Shaping a nanobody against a DUF1413 domain-containing protein

The target was a DUF1413 domain-containing protein, or possibly a single domain of one, and the binder was a nanobody of 122 residues. All structures here were computed, and each effect came from comparing predicted interfaces, with nothing measured.

Target sequence: MADVNVLLTQALEEVRKINKDEIFLIKDLFKGYEWNRIPHKDRLLLGVLFIKYINDNDCVIKPIEKNTSKQQRYKKTSNNSARGIIKSNLMK

Starting nanobody: QVQLVESGGGLVQPGGSLRLSCAASGFTASPFYMGWYRQAPGKQRELVARFGPALYKKYADSVKGRFTISGDNAKNTVYLQMNSLKPEDTAVYYCNAEVVRYGGGIEEYNYWGQGTQVTVSS

In silico complex, binder last:
Amino acid sequence: MADVNVLLTQALEEVRKINKDEIFLIKDLFKGYEWNRIPHKDRLLLGVLFIKYINDNDCVIKPIEKNTSKQQRYKKTSNNSARGIIKSNLMK
Amino acid sequence: QVQLVESGGGLVQPGGSLRLSCAASGFTASPFYMGWYRQAPGKQRELVARFGPALYKKYADSVKGRFTISGDNAKNTVYLQMNSLKPEDTAVYYCNAEVVRYGGGIEEYNYWGQGTQVTVSS
């Protein structure tokens, strides 16, 4: 089973393919069979790491209100920057 | 136990270079972040450079273009190449590792080294 940091990297790479204004769950960033292989404890840790990453790094991804099944949802709020999902710190 | 050991600090003239190393041991899970902070006398400890998932690197604005962080989480070693050093870079430099793991619940740990002095002076 892969290190959860590797799973996070996979998820972050896949988020680059999400279009602006689309809403997603972390599991949507994996194929179904890949997701089913992930132990429950690792899914919990992955969720914590994902929200930590997007908060720590000023990403074009924001957490939004959970769905009715209490799953954390995310929204891509802008197109990718030159740095992918991390907002550009371009200074004019 | 987790240990972070910095080396490579010293006295250098303005415009000079130093390479800091951080040897890490005792981790049971790969760090989420590894990097360098610094603290000058009378000032708060500040982030200098770190890297984490997806190989994203973050630098303080004051060091961009002059400092380069490198290393590999799998090797548990991180380096800081410091070029074009200025007196303002004088500080104790600390290696840091942040680990997030599952151990019956989510646990977050920050580990710090002892620090290595960098002095930039004529």
């Amino acid at each position: 089973m892969a290190d959860v940091n590797v799973l996070l990297t996979q998820a972050l790479e896949e988020v680059r393919k999400i279009n602006k204004d689309e809403i997603f769950l972390i599991k949507d960033l994996f194929k179904g069979y890949e997701w089913n292989r992930i132990p429950h404890k690792d899914r919990l840790l992955l969720g914590v790491l994902f929200i930590k990453y997007i908060n720590d790094n000023d990403c074009v991804i924001k957490p939004i209100e959970k769905n009715t099944s209490k799953q954390q949802r995310y929204k891509k709020t802008s197109n990718n920057s030159a740095r992918g999902i991390i907002k550009s710190n371009l200074m004019k | 136990q987790v240990q972070l050991v910095e080396s490579g600090g010293g006295l250098v003239q303005p415009g000079g270079s130093l390479r800091l190393s951080c040897a890490a041991s005792g981790f049971t899970a790969s760090p989420f972040y590894m990097g360098w902070y610094r603290q000058a006398p009378g000032k708060q400890r500040e982030l200098v450079a770190r890297f984490g998932p997806a190989l994203y690197k973050k630098y303080a604005d004051s060091v961009k273009g002059r400092f380069t962080i490198s290393g590999d989480n799998a090797k548990n070693t991180v380096y800081l190449q410091m070029n074009s050093l200025k007196p303002e870079d004088t500080a104790v430099y600390y290696c840091n590792a942040e680990v997030v793991r599952y151990g019956g619940g989510i646990e977050e740990y920050n580990y710090w080294g002892q620090g290595t002095q960098v002095t930039v002076s004529s």

The site was mostly helical. One stretch of the target supplied Asn5, Leu8, Thr9 and Leu12, and another ran from Lys41 to Asn57, mixing leucines, a valine and a tyrosine with charged and polar groups. Its Asp3, Arg83 and Ile86 lay in loops.

Numbering runs sequentially along each chain, without an antibody scheme. Substitutions are always in the nanobody, and each variant was compared with the baseline, the best design up to that point.

The first variant changed Tyr56 to Ile in CDR2 and Gly103 to Arg in CDR3. The tyrosine had rested against the target's Ile86, while the glycine had no lasting contact. Predicted affinity increased, and this became the baseline. Ile56 kept that contact and also reached the target's Tyr53 and Asn57, although the binder's Ala54 and Lys57 lost backbone hydrogen bonds. Arg103 found no steady partner, so a snug isoleucine is the more plausible cause, but the two were not separated.

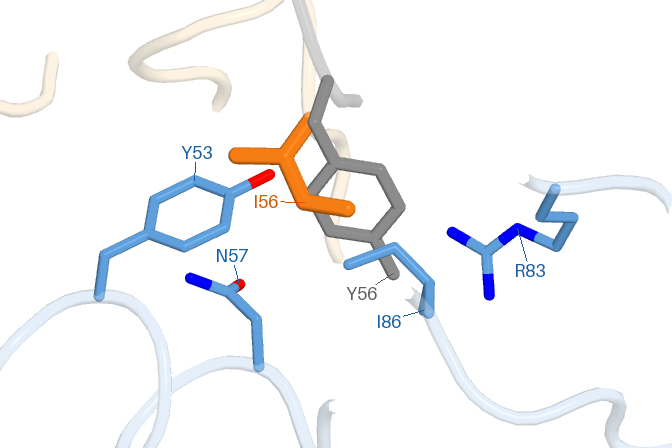
Tyr56 to Ile near the target's Tyr53, Asn57, Arg83 and Ile86, with the old side chain gray, the new one orange and target residues blue. Here and below, any dashes link polar atoms that lie close in one sampled model; the text follows the consensus of the predictions, so the two can differ.

In CDR1, Pro31 to Ser was paired with Tyr33 to Asn. The proline's backbone had hydrogen bonded to the target's Asn5, and the tyrosine had lain against its Lys52 and Asp56, bonding to Asp56 and Asn57. The modelled interface deteriorated sharply. The nanobody could not be placed reliably, so any explanation is tentative: asparagine may be too short to replace tyrosine, or serine may have loosened the loop.

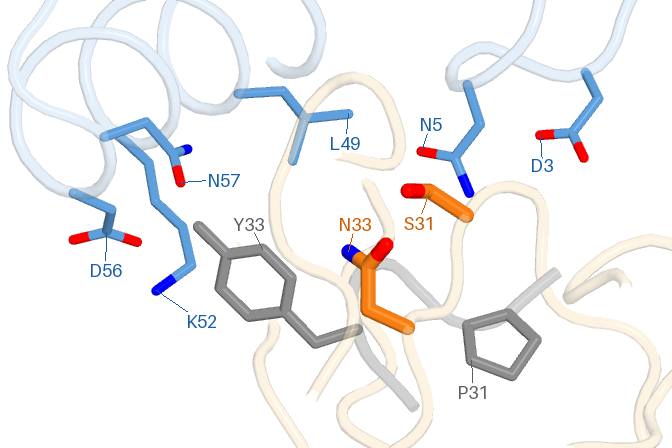
Pro31 to Ser and Tyr33 to Asn, overlaid on the earlier design's pose, with the target's Asp3, Asn5, Lys52, Asp56 and Asn57.

Ile106 to Phe enlarged a CDR3 side chain that leaned on the target's Val48. Predicted affinity hardly moved, and the baseline stayed. The ring met the same valine, suggesting room for either hydrophobic shape. At the target's Lys52, the binder's Glu108 gained a salt bridge while its Tyr33 lost contact.

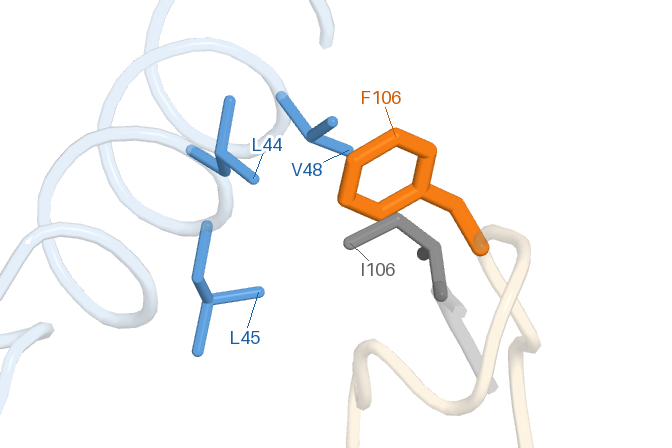
Ile106 to Phe beside the target's Leu44, Leu45 and Val48.

Leu55 to Gly removed a CDR2 side chain with no stable hold on the target. By the model, this variant was more likely to bind, and it became the baseline. Gly55 had no partner either, but the binder's Arg50 gained a hydrogen bond to the target's Asn57. Glycine permits backbone angles that other residues resist, which may have let the loop settle.

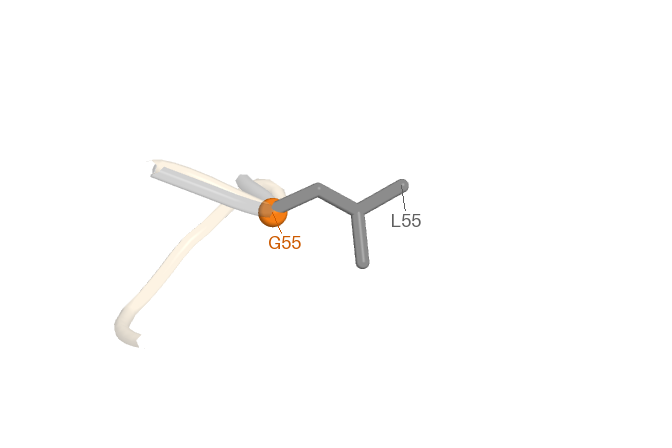
Leu55 to Gly, with no target residue near enough to be drawn.

Phe32 to His came with Ala54 to Asp. The CDR1 phenylalanine had nestled among the target's Leu8, Leu49, Lys52 and Tyr53, while the CDR2 alanine only grazed its Thr9 and Leu12. Predicted affinity fell steeply, and no dependable binding arrangement emerged. Both substitutions brought polar groups toward leucines, where shedding water is costly, so either could have been responsible.

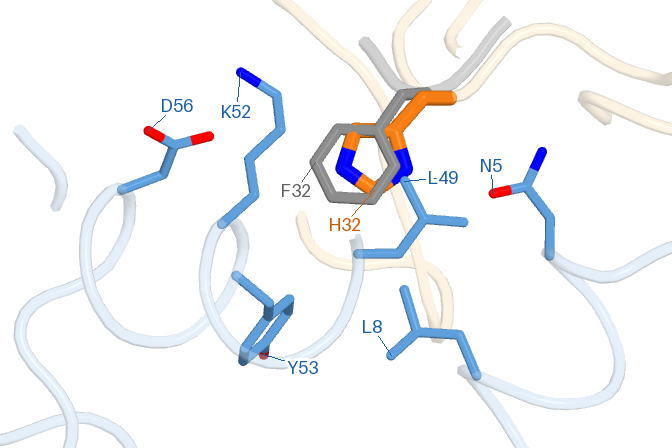
Phe32 to His with the target's Asn5, Leu8, Leu49, Lys52, Tyr53 and Asp56.

Another variant combined Tyr33 to His with Lys57 to His. The tyrosine had hydrogen bonded to the target's Asp56 and Asn57, and the CDR2 lysine had brushed its Arg83. The model made this design much less likely to bind. His33 still bonded to the target's Asn57 but not to its Asp56, and His57 made a backbone bond to its Arg83. The binder's Arg50 lost its bond, and its Glu98 sat close to the target's like-charged Asp56. A disrupted polar network seems a likely cause.

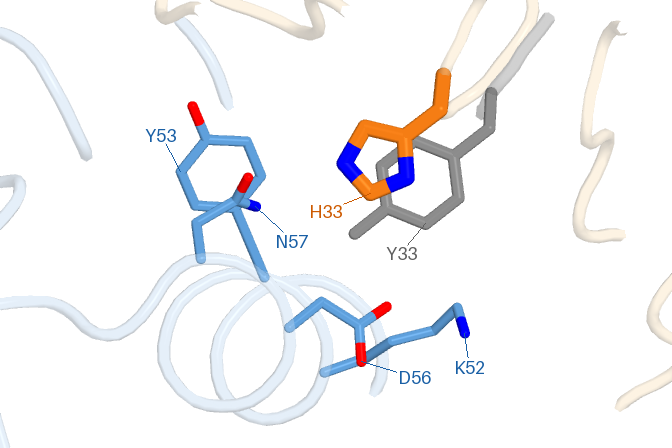
Tyr33 to His facing the target's Lys52, Tyr53, Asp56 and Asn57.

Lys57 to Arg, Arg101 to Glu and Glu107 to Arg were made together. The lysine had skimmed the target's Arg83, Arg101 in CDR3 had skimmed its Leu45, and Glu107 had no regular partner. The modelled interface improved, and all three entered the baseline. Contacts were essentially unchanged and do not explain the gain. Longer-range attraction between Glu101 and the site's lysines is one possibility.

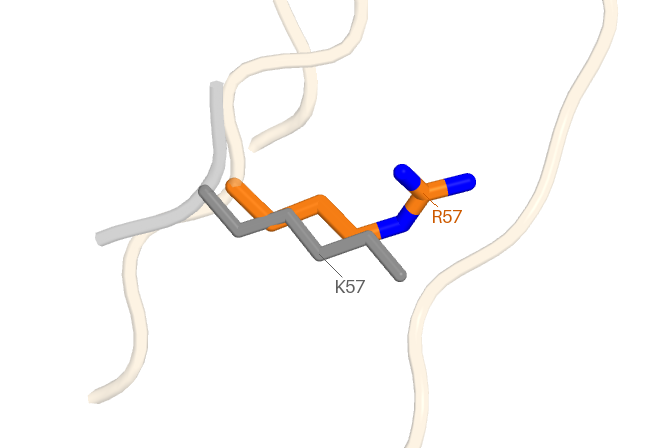
Lys57 to Arg, with no target residue within drawing range.

Arg50 to Ser and Tyr102 to Lys replaced the CDR2 arginine bonded to the target's Asn57 and a CDR3 ring lying against its Lys41. Predicted affinity decreased greatly. Ser50 merely brushed the target's Met91, Lys102 lay against its Leu44, and the binder's Lys58 bonded to the backbone of its Asp56. Serine probably lacked arginine's reach, though added positive charge near the target's Lys41 may also have hurt.

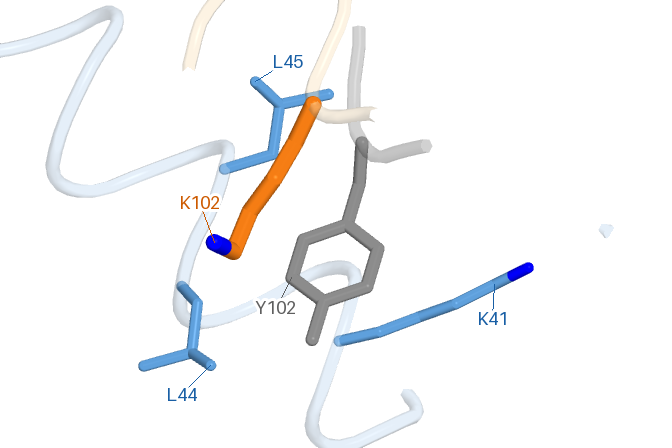
Tyr102 to Lys near the target's Lys41, Leu44 and Leu45.

Ile56 to Tyr and Glu101 to Arg restored two starting residues. The isoleucine had sat against the target's Tyr53 and Ile86, and the glutamate had lightly touched its Leu45. The modelled interface became far poorer. Tyr56 met the target's Tyr53 and Asn57 but lost Ile86, while Arg101 stayed marginal. New contacts from the binder's Pro31, Ala54 and Tyr102 did not compensate. At least one of the replaced residues apparently mattered, through shape or charge.

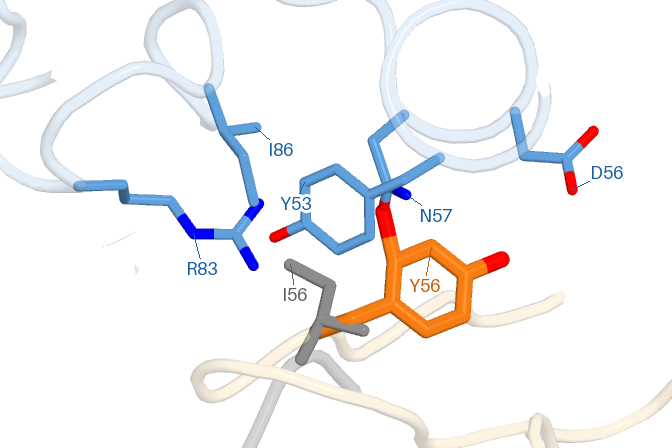
Ile56 to Tyr among the target's Tyr53, Asp56, Asn57, Arg83 and Ile86.

Pro53 to Thr, on its own, altered a CDR2 residue tucked against the target's Leu8 and Tyr53. Binding became much less likely by the model. Threonine touched the target's Asn5 instead, and the binder's Tyr33 lost its bond to the target's Asn57. Proline probably provided both a nonpolar surface and a rigid backbone that kept its neighbors aligned.

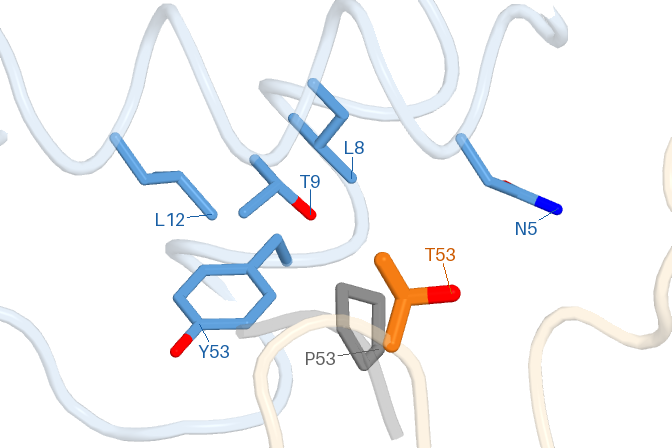
Pro53 to Thr with the target's Asn5, Leu8, Thr9, Leu12 and Tyr53.

Tyr33 to Glu and Arg50 to Ser changed both residues that hydrogen bonded to the target's Asn57, the tyrosine also engaging its Asp56. There was a large drop in predicted affinity. Glu33 put negative charge beside that aspartate, and Ser50 had no steady contact, though the binder's Lys58 picked up the asparagine and its Ala54 engaged the target's Thr9 and Leu12. Repulsion and lost bonds probably both contributed.

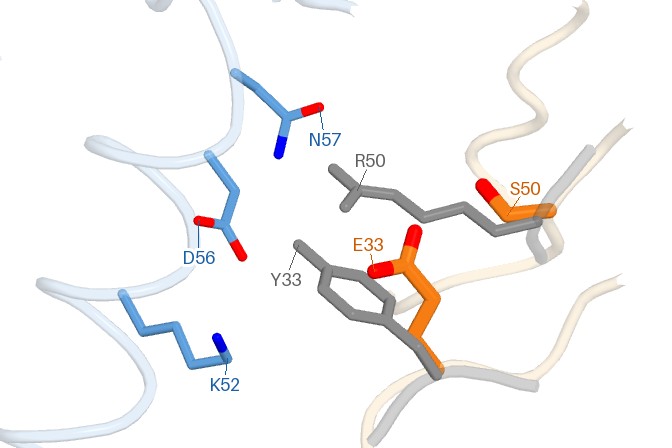
Tyr33 to Glu and Arg50 to Ser opposite the target's Lys52, Asp56 and Asn57.

Phe32 to Trp and Ala54 to Arg added bulk where phenylalanine had sat among the target's Leu8, Leu49, Lys52 and Tyr53 and alanine had grazed its Thr9 and Leu12. The modelled interface deteriorated badly. Tryptophan kept the same partners and arginine reached the target's Leu12 and Tyr53, but the binder's Ser30 lost its hydrogen bonds and its Tyr33 lost the one to the target's Asn57. Either larger side chain may have nudged the surfaces out of register.

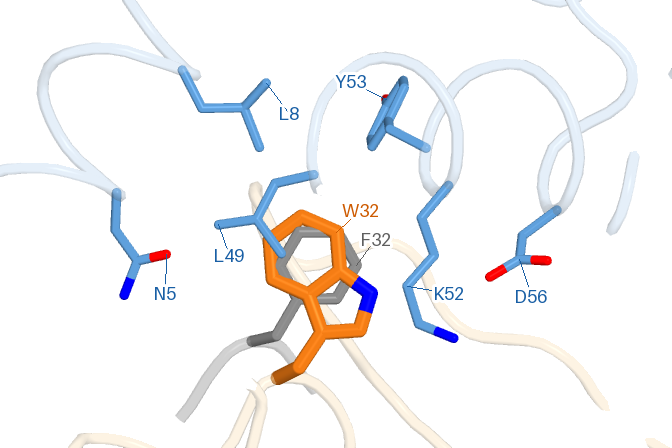
Phe32 to Trp amid the target's Asn5, Leu8, Leu49, Lys52, Tyr53 and Asp56.

Phe32 to Pro changed only the ring seated in that same hydrophobic patch. Predicted affinity plunged. Of the former target partners, proline retained just Leu49. The binder's Tyr33 let go of the target's Asp56 and its Ser30 of the target's Asp3, while its Tyr102 gained the target's Leu45. Proline probably left the patch underfilled and may have distorted CDR1.

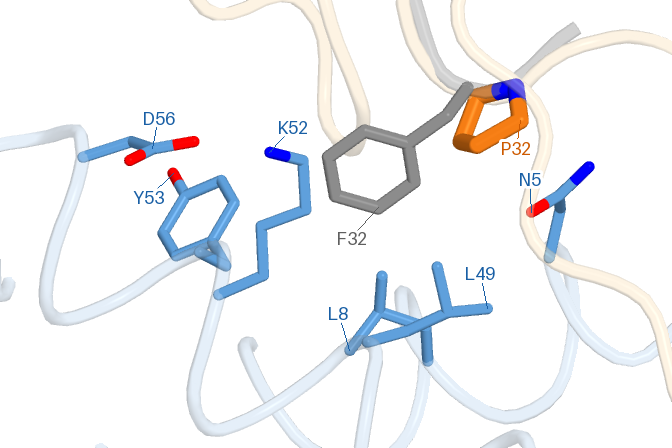
Phe32 to Pro beside the target's Asn5, Leu8, Leu49, Lys52, Tyr53 and Asp56.

Ser30 to Ala accompanied a repeat of Ile106 to Phe. The CDR1 serine had hydrogen bonded to the target's Asp3 and, through backbone, Asn5, while the isoleucine now touched its Leu45 and Val48. The design was about as likely to bind by the model, and was not kept. Ala30 retained only faint contact, Phe106 added the target's Leu44, and the binder's Tyr102 left the target's Lys41. Since Phe106 alone had been neutral earlier, the serine's bonds appeared dispensable.

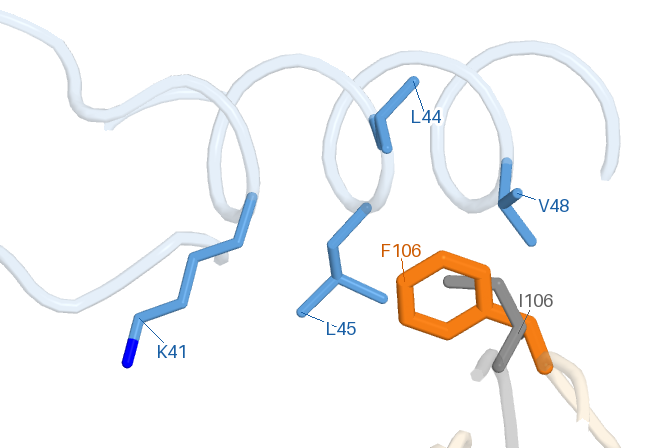
Ile106 to Phe with the target's Lys41, Leu44, Leu45 and Val48.

Ile56 to His put a polar ring where isoleucine met the target's Tyr53 and Ile86. Predicted affinity decreased. Histidine kept both partners, so the contacts alone give no reason, but a branched hydrocarbon may suit this nonpolar surface better.

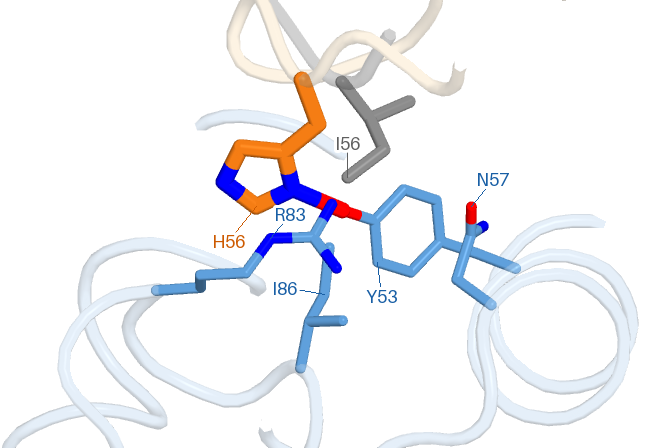
Ile56 to His near the target's Tyr53, Asn57, Arg83 and Ile86.

Phe32 to Val and Pro53 to Glu changed two residues that shared the target's Leu8 and Tyr53, with the phenylalanine also covering its Leu49 and Lys52. The modelled interface worsened substantially. Valine made only glancing contacts, and glutamate lay against the target's Asn5 and Leu8 and bonded to its Thr9. Neither held the target's Tyr53, so lost hydrophobic burial probably outweighed the new bond.

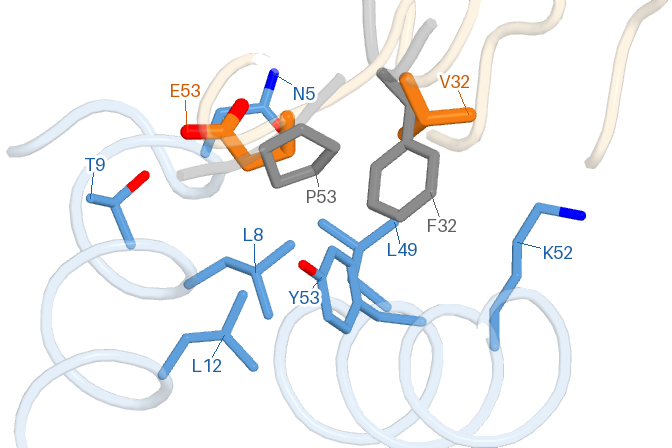
Phe32 to Val and Pro53 to Glu with the target's Asn5, Leu8, Thr9, Leu12, Leu49, Lys52 and Tyr53.

Glu108 to Gly removed a CDR3 side chain at the fringe of the target's Lys52. The modelled interface was essentially unchanged, as was the baseline. Glycine made no lasting contact, and the loss may have mattered little because the binder's Glu98 already paired with that lysine.

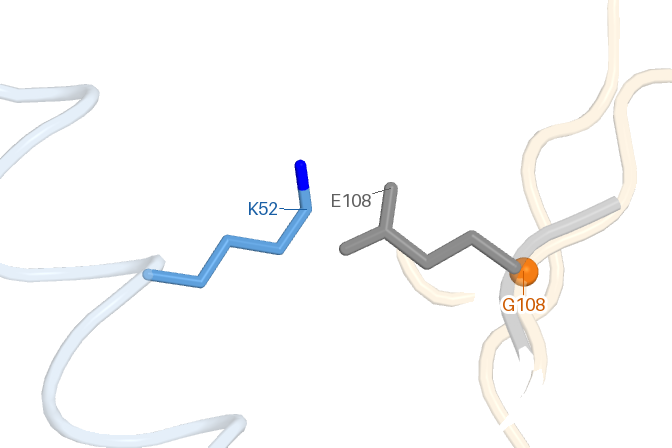
Glu108 to Gly next to the target's Lys52.

Ile56 to Pro again replaced the side chain bridging the target's Tyr53 and Ile86. The model rated binding far less likely. Proline kept only Ile86, and a new backbone bond from the binder's Pro31 to the target's Asn5 did not make up the difference. Shorter reach and a constrained backbone are both plausible causes.

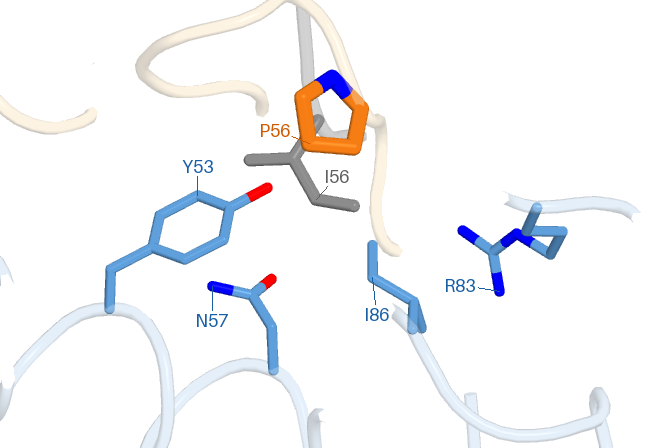
Ile56 to Pro with the target's Tyr53, Asn57, Arg83 and Ile86.

The best design overall carried Leu55 to Gly, Tyr56 to Ile, Lys57 to Arg, Arg101 to Glu, Gly103 to Arg and Glu107 to Arg. Its predicted affinity was far above the starting design's, and its interface was modelled with confidence.

Final nanobody: QVQLVESGGGLVQPGGSLRLSCAASGFTASPFYMGWYRQAPGKQRELVARFGPAGIRKYADSVKGRFTISGDNAKNTVYLQMNSLKPEDTAVYYCNAEVVEYRGGIREYNYWGQGTQVTVSS

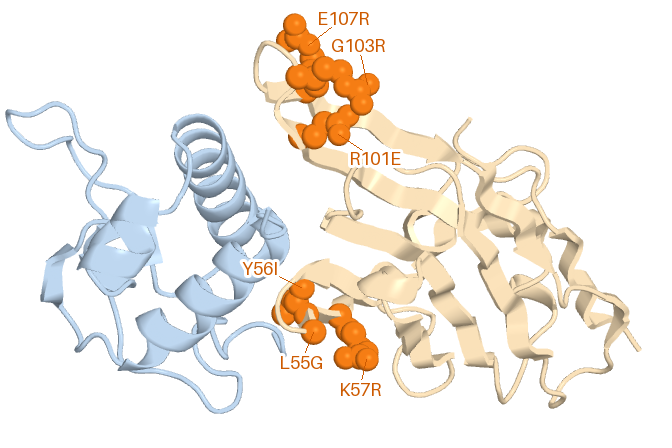
The whole final complex, with the target pale blue, the binder pale orange and side chains that differ from the start as orange spheres.

For this target, the predictions favor a close hydrophobic fit around its Leu8, Leu49 and Tyr53, supplied by the binder's Phe32 and Pro53, with a branched nonpolar Ile56 spanning the target's Tyr53 and Ile86. They also favor long hydrogen-bonding side chains, Tyr33 and Arg50, facing the target's Asp56 and Asn57, although neither was changed alone. The binder's Glu98 and Val100 held the target's Lys52 but were never varied, and its Tyr102 lay against the target's Lys41.

Away from that core, the predictions favor glycine at binder position 55 and the combination of Arg57, Glu101 and Arg107, and they tolerate phenylalanine at 106 and small residues at 30 and 108. They argue against shrinking Phe32, adding bulk or polar groups around binder positions 32, 53 and 54, placing a ring at 56, or pointing an acid at the target's Asp56.